# Mutating an antibody Fv against an AlpA family regulator

The starting design is an antibody Fv that sits across the helices and neighboring loops of an AlpA family phage regulatory protein from Enterobacterales.

Target: MNTTDTTDTTNAPSPLDEPLVDMKFITQFTGSTDKWFYKQIQEGKFPKPIKLGRSSRWQKSQVEAWLQARIDESCE

Starting design: VH: QVQLQQSGGGSVKPGGSLKLSCSASGFTYDIGWMSWVRQTPEKRLEWVASMRNDGSALYPDTVKGRFTISRDTVKNIVYLQMSSLRSEDTAMYYCVRMNGLSSYWGQGTTVTVSS VL: DVLLTQTPLSLPVSLGEQASISCRSSQSLLDSYGYNYLEWYLQKPGQSPKLLIYKASSRYSGVPDRFSGSGSGTDFTLKISRVEAEDLGIYYCFQNLYNTKTFGGGTKLEIK

The two are predicted to dock like this:
């Protein structure tokens, strides 16, 4: 029985190099509201935030990719 | 296939009212601004209304109090109710769905306000 | 309100020439996260406006690579490296950073 556990990701600090954004950016970028996004998070349809003390943050690229995926679902 | 199909419009005397409709189909998400943008006879583009998916709306001062954007979420129709129309409201009116990565425009509907 | 000033208002060109259109904003369109909320549209005769460029420099899907956008903050440029007949029409810049949304006055690209 082979159970590989090579999931250690000591990868370079690429996530640390990524800009973090807050809900203000997300609502400005997408044209939707904070209440709507918090509902999406609650329903598992939008990524949970990274918590930095009392602040919630997301990776900018994660938000961009999420929106692009929603657009791609609608395109022919 | 994403499509914004517009209807309504026409001619009306100053002081009159019209209601424009924009039927949205093919969208699998409810994100972004639904907006109305008009093009004057001089070919200038002017934003006149936007609505977010929670129903909140924004208007420029030029139409605030006279125009109302609204939506029917069951039918996926966005409306522009125009009241107290003036000759300067004469334009081609476009329904537009916009966000940070895309925009989709309807075919346009002509509104003429003249005596 | 944010004023977008396009120059020139009319741009006659010969086919195959380069065209350059300027858009200047009265306020910065660069947000604190590095986004320029400036878009370019082309309206061909008899059609609705079509998105060409978003985020000042990103080509929208299906837009030929002869179109390029540049600039940041308040000064932006659209270039067409080799104008084709299908490129003729009216070009608009558009800002969507502030609550009030604003278009430039337009630039008509036409055959010399």

Numbering is sequential along each chain, not by antibody convention. Heavy-chain CDR-H1 and CDR-H2 cover target T30 to W36, with CDR-H1 also reaching W66 to S74. CDR-H3 lies against target F29, L67, Q68 and I71, while the light chain meets L20 to F29 and K60. All structures and binding effects here are model predictions, not experimental findings.

## Round 1

Heavy-chain Y104→D with light-chain Y33→N is predicted to weaken binding, and no reliable pose emerges. Light-chain Y33, in CDR-L1, had packed against target L20, V21, D22 and F25 and hydrogen-bonded to D22, whereas heavy-chain Y104 only grazed I71 and C75. Removing either ring from these largely nonpolar surfaces could be responsible.

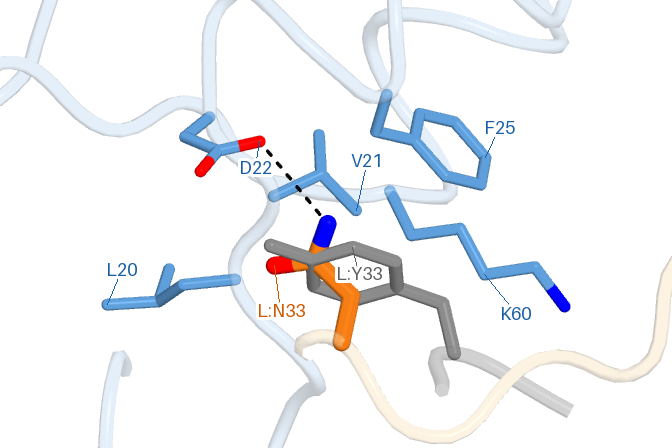
Light-chain Y33→N beside target L20, V21, D22, F25 and K60, with the old side chain gray, the new one orange and target residues blue. In every panel, a dashed line is a polar contact in that particular model; the text goes by what most predictions agree on, which may be fewer bonds.

## Round 2

With heavy-chain G100→K and L101→M in CDR-H3, predicted affinity rises. K100 keeps the backbone hydrogen bond to target F29 and adds packing against it. M101 retains target F29, L67 and Q68 and trades I71 for E64, while heavy-chain S102 picks up I71. Long, flexible side chains may fit better around F29, although some light-chain contacts with target Q28 disappear. This variant becomes the current lead.

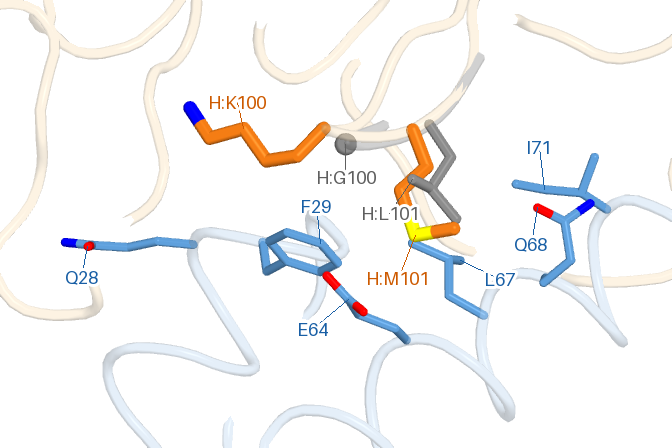
Heavy-chain G100→K and L101→M near target F29, E64, L67, Q68 and I71.

## Round 3

Heavy-chain F27→E and K100→M give a much lower predicted affinity, with no dependable pose. F27, in CDR-H1, had no steady target contact, but a charge replacing its ring may unsettle the loop. Methionine also removes the positive charge beside target F29, and the two effects cannot be separated.

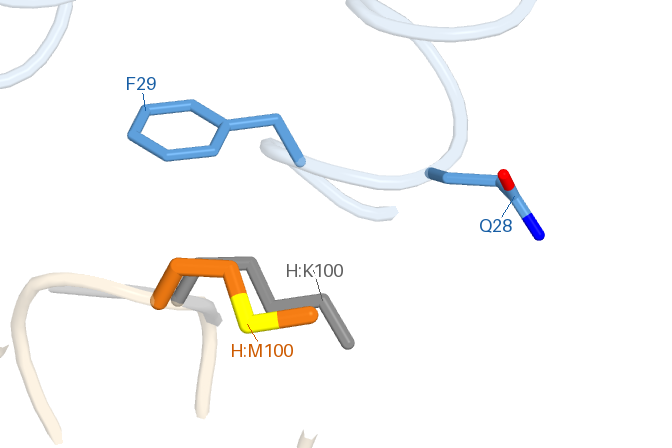
Heavy-chain K100→M near target Q28 and F29.

## Round 4

The variant with heavy-chain Y29→L and K100→Q is predicted to bind far more weakly and cannot be placed with confidence. Y29 had rested on target R70, and K100 on target F29. Leucine lacks a flat ring to lay against arginine and glutamine lacks lysine's charge, so either change may matter.

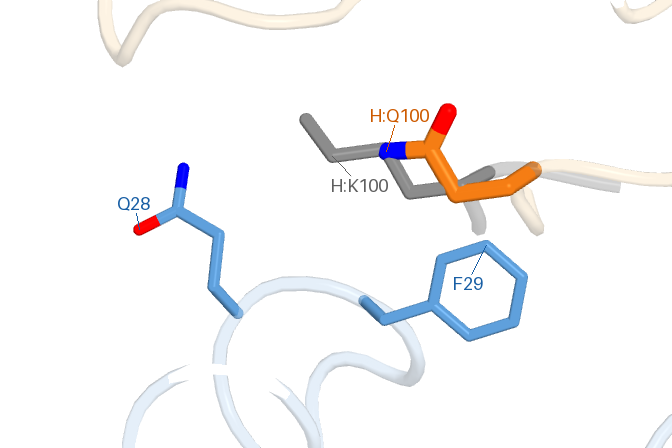
Heavy-chain K100→Q beside target Q28 and F29.

## Round 5

Combining heavy-chain W33→S with light-chain D31→M is predicted to weaken binding sharply, leaving the pose uncertain. W33, in CDR-H1, had covered target Q28 and G31, while light-chain D31 only brushed F25. Serine cannot supply an indole's broad surface, which is a plausible but unisolated cause.

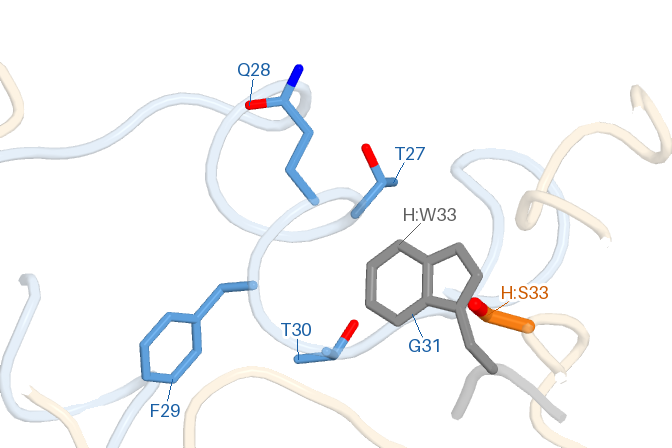
Heavy-chain W33→S beside target T27 to G31.

## Round 6

Heavy-chain I31→V and light-chain Y37→F leave predicted affinity essentially unchanged. V31 keeps the contact with target W66 and also meets T30, S32 and W36, while light-chain F37 packs on target F29 as the tyrosine did. Both mutations preserve nonpolar packing, which may explain the tolerance. Neither is carried forward.

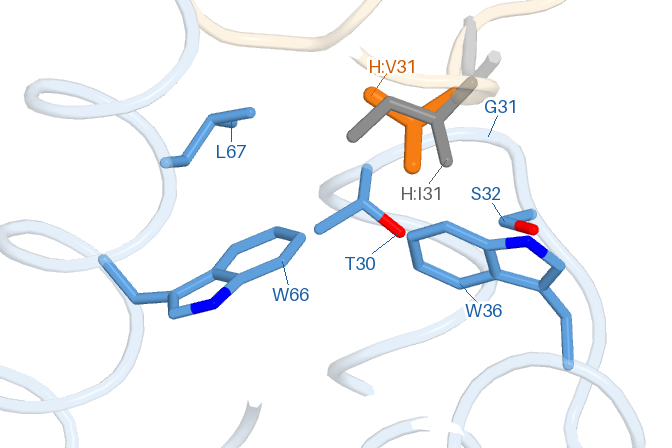
Heavy-chain I31→V among target T30, S32, W36, W66 and L67.

## Round 7

Predicted affinity falls with heavy-chain I31→T and K100→A. T31 hydrogen-bonds to target S32 and touches W36 but loses W66, suggesting that a polar bond is a poor exchange for nonpolar packing here. A100 keeps both the backbone bond and the packing with target F29, though the loss of lysine may still contribute.

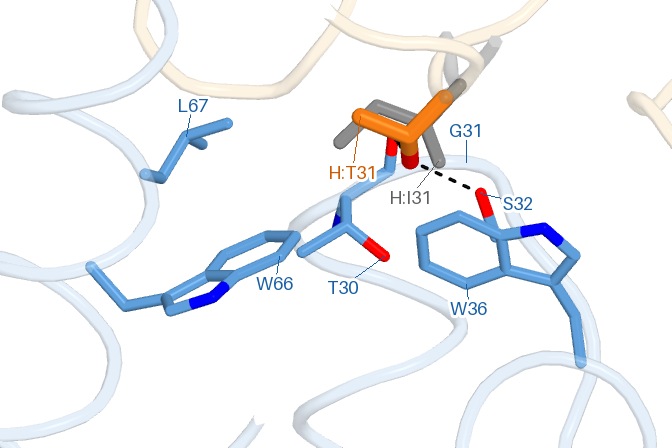
Heavy-chain I31→T near target S32, W36 and W66.

## Round 8

Heavy-chain N99→T and Y104→F, both in CDR-H3, are predicted to strengthen binding. T99 meets target T30 and L67 as asparagine did. F104 packs against target C75, which tyrosine only grazed, and heavy-chain V2 gains a backbone hydrogen bond to target S74. Less polar side chains may suit this surface. Both mutations join the current lead.

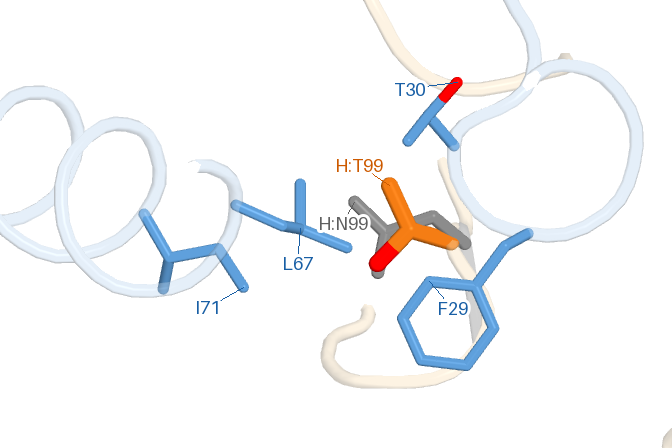
Heavy-chain N99→T near target F29, T30, L67 and I71.

## Round 9

With heavy-chain I31→T and L58→Y, predicted affinity is much lower. I31 packs on target W36, W66 and R70 in the current lead, but T31 holds no steady contact. Position 58, in CDR-H2, makes no lasting target contact with either side chain. As in round 7, a hydroxyl appears ill-suited to the site beside the two tryptophans.

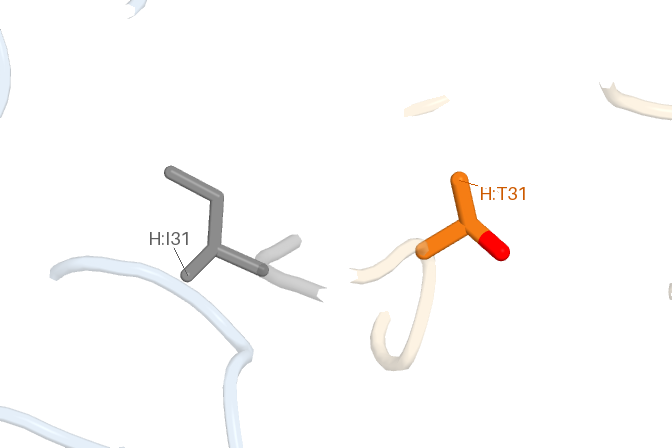
Heavy-chain I31→T, with the old binder overlaid on the new pose and no target residue close enough to draw.

## Round 10

Heavy-chain N53→E with light-chain Y33→W is predicted to bind more weakly. N53, in CDR-H2, had packed on target G31 and S32, which the longer, charged glutamate only skims. Light-chain W33 preserves the contacts with target V21, F25 and K60 and adds L20. The contacts point toward the glutamate, without excluding a cost from the larger ring.

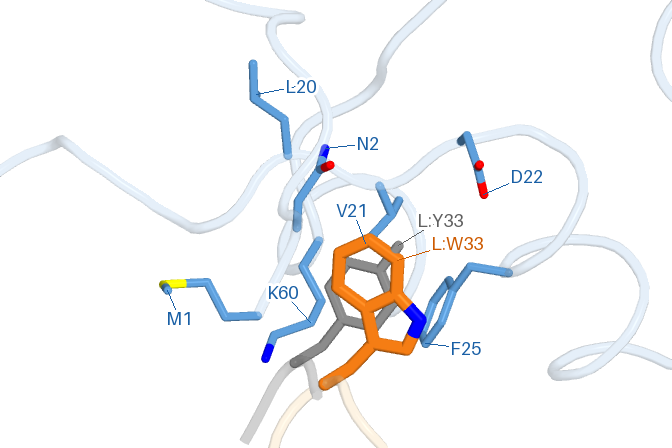
Light-chain Y33→W near target L20, V21, D22, F25 and K60.

## Round 11

Predicted affinity is higher with heavy-chain L58→Y and light-chain Y35→N. N35, in CDR-L1, gives up packing on target F25 and F29 but keeps the hydrogen bond to E64 and adds one to K60. A compact amide, able to donate and accept, plausibly suits this charged pair. Heavy-chain Y58 still has no steady target contact and its contribution is unknown, but its presence here further implicates I31→T in round 9. The current lead takes both mutations.

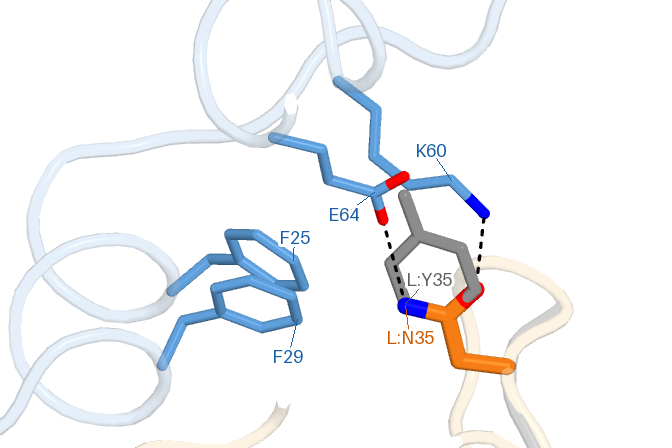
Light-chain Y35→N near target F25, F29, K60 and E64, with the old binder overlaid on the new pose.

## Round 12

Heavy-chain I31→V and light-chain Y33→G are predicted to weaken binding greatly. V31 retains target W36 and W66 but loses R70. Light-chain G33 keeps the backbone hydrogen bond to target K60 yet no longer covers V21 and F25. Since valine was tolerated in round 6, the missing ring is the likelier cause.

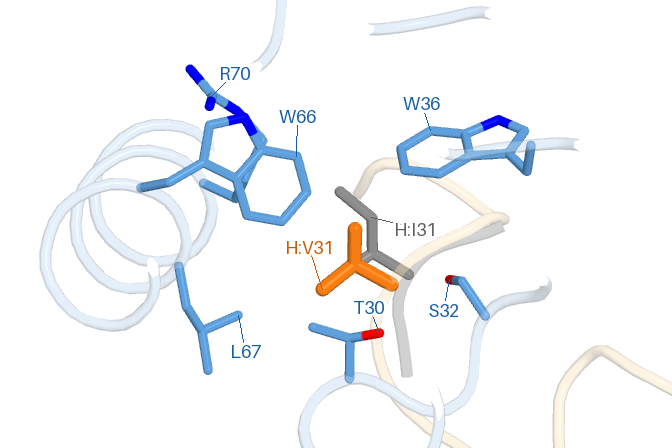
Heavy-chain I31→V near target W36, W66, L67 and R70.

## Round 13

For heavy-chain G32→N with light-chain G34→T, predicted affinity falls steeply. Heavy-chain G32 had formed a backbone hydrogen bond with target T30, whereas asparagine loses it and only grazes G31. Light-chain T34 gains a hydrogen bond to target K60, but heavy-chain contacts with W36, R70 and S74 are lost. The close backbone approach of CDR-H1 may leave no room for a side chain.

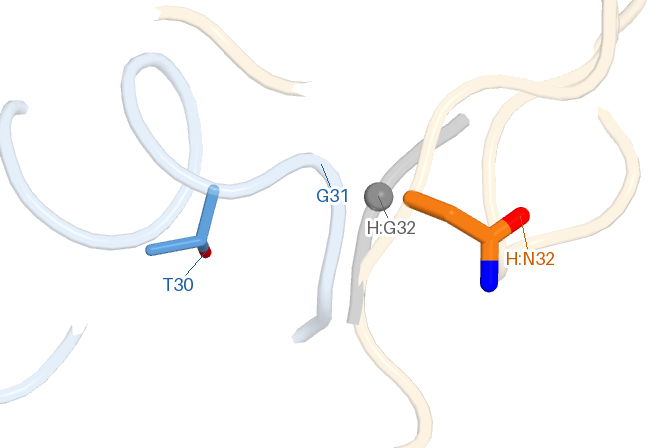
Heavy-chain G32→N beside target T30 and G31.

## Round 14

Heavy-chain K100→G and M101→L, which restore the starting residues, give a far lower predicted affinity. G100 keeps the backbone bond to target F29 but loses the packing, while L101 touches the same target residues as methionine. This supports the round 2 pair and hints that covering F29 matters, without isolating either position.

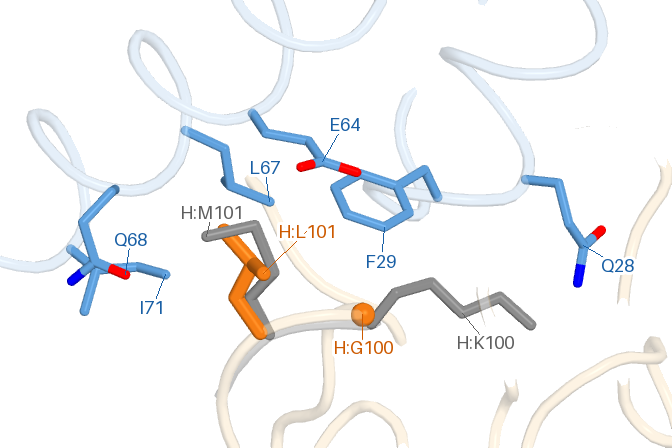
Heavy-chain K100→G and M101→L near target F29, E64, L67, Q68 and I71.

## Round 15

The variant with light-chain D31→N and N99→K is predicted to bind much more weakly. The original residues, in CDR-L1 and CDR-L3, only brushed target F25 and Q28 respectively, and neither replacement makes steady contact. Light-chain N35 also stops packing on target K60. These small changes do not explain so large a loss.

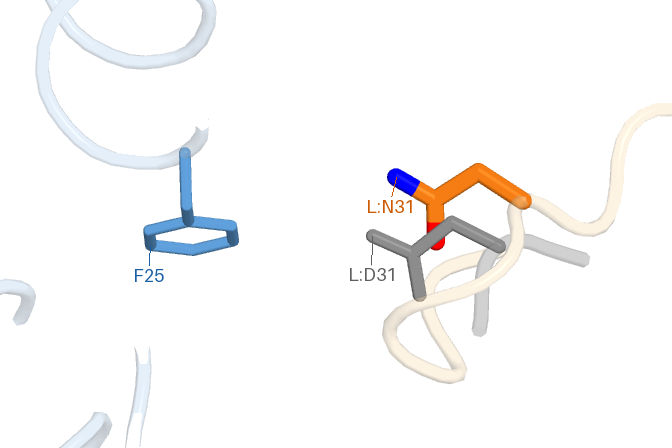
Light-chain D31→N near target F25.

## Round 16

Heavy-chain G32→S with light-chain Y60→M is predicted to weaken binding severely, and no trustworthy pose is found. G32 supplied the backbone bond to target T30, while Y60, in CDR-L2, only skimmed I71 and C75. Together with round 13, this suggests that even a small side chain disturbs position 32, although neither round changes it alone.

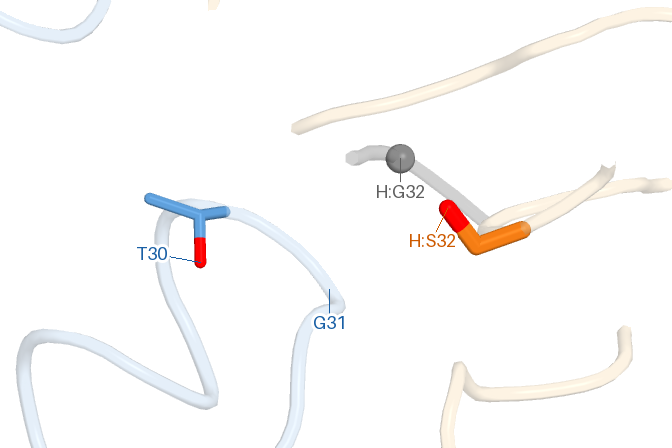
Heavy-chain G32→S near target T30 and G31, with the variant overlaid on the earlier design's pose.

## Final design

The best design is the round 11 variant, carrying heavy-chain L58→Y, N99→T, G100→K, L101→M and Y104→F and light-chain Y35→N. It is predicted to bind far more tightly than the start, and its interface is modelled with confidence.

Final sequence: VH: QVQLQQSGGGSVKPGGSLKLSCSASGFTYDIGWMSWVRQTPEKRLEWVASMRNDGSAYYPDTVKGRFTISRDTVKNIVYLQMSSLRSEDTAMYYCVRMTKMSSFWGQGTTVTVSS VL: DVLLTQTPLSLPVSLGEQASISCRSSQSLLDSYGNNYLEWYLQKPGQSPKLLIYKASSRYSGVPDRFSGSGSGTDFTLKISRVEAEDLGIYYCFQNLYNTKTFGGGTKLEIK

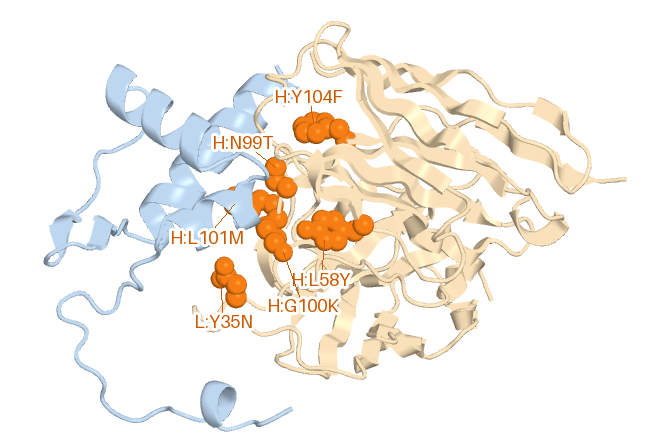
The final complex, with the target pale blue, the binder pale orange and side chains that differ from the start as orange spheres.

## What the target wants from a binder

The predictions favor enclosing target F29. Heavy-chain K100 and M101 provide long side chains there, with M101 also spanning target E64, L67 and Q68, and light-chain position 37 supplies an aromatic ring. Target W36 and W66 favor a branched nonpolar residue at heavy-chain 31, followed by glycine for the backbone bond to target T30 and tryptophan over T30 and G31.

Target V21 and F25 favor an aromatic residue at light-chain 33, while K60 and E64 suit a compact amide at light-chain 35. The favored design also sets heavy-chain T99 against target L67 and F104 against S74 and C75.

The predictions argue against threonine at heavy-chain 31, a side chain at 32, glutamate at 53, replacing K100, and shrinking the aromatic residue at heavy-chain 33 or light-chain 33. Because every round changes two residues, these single-position preferences remain inferences.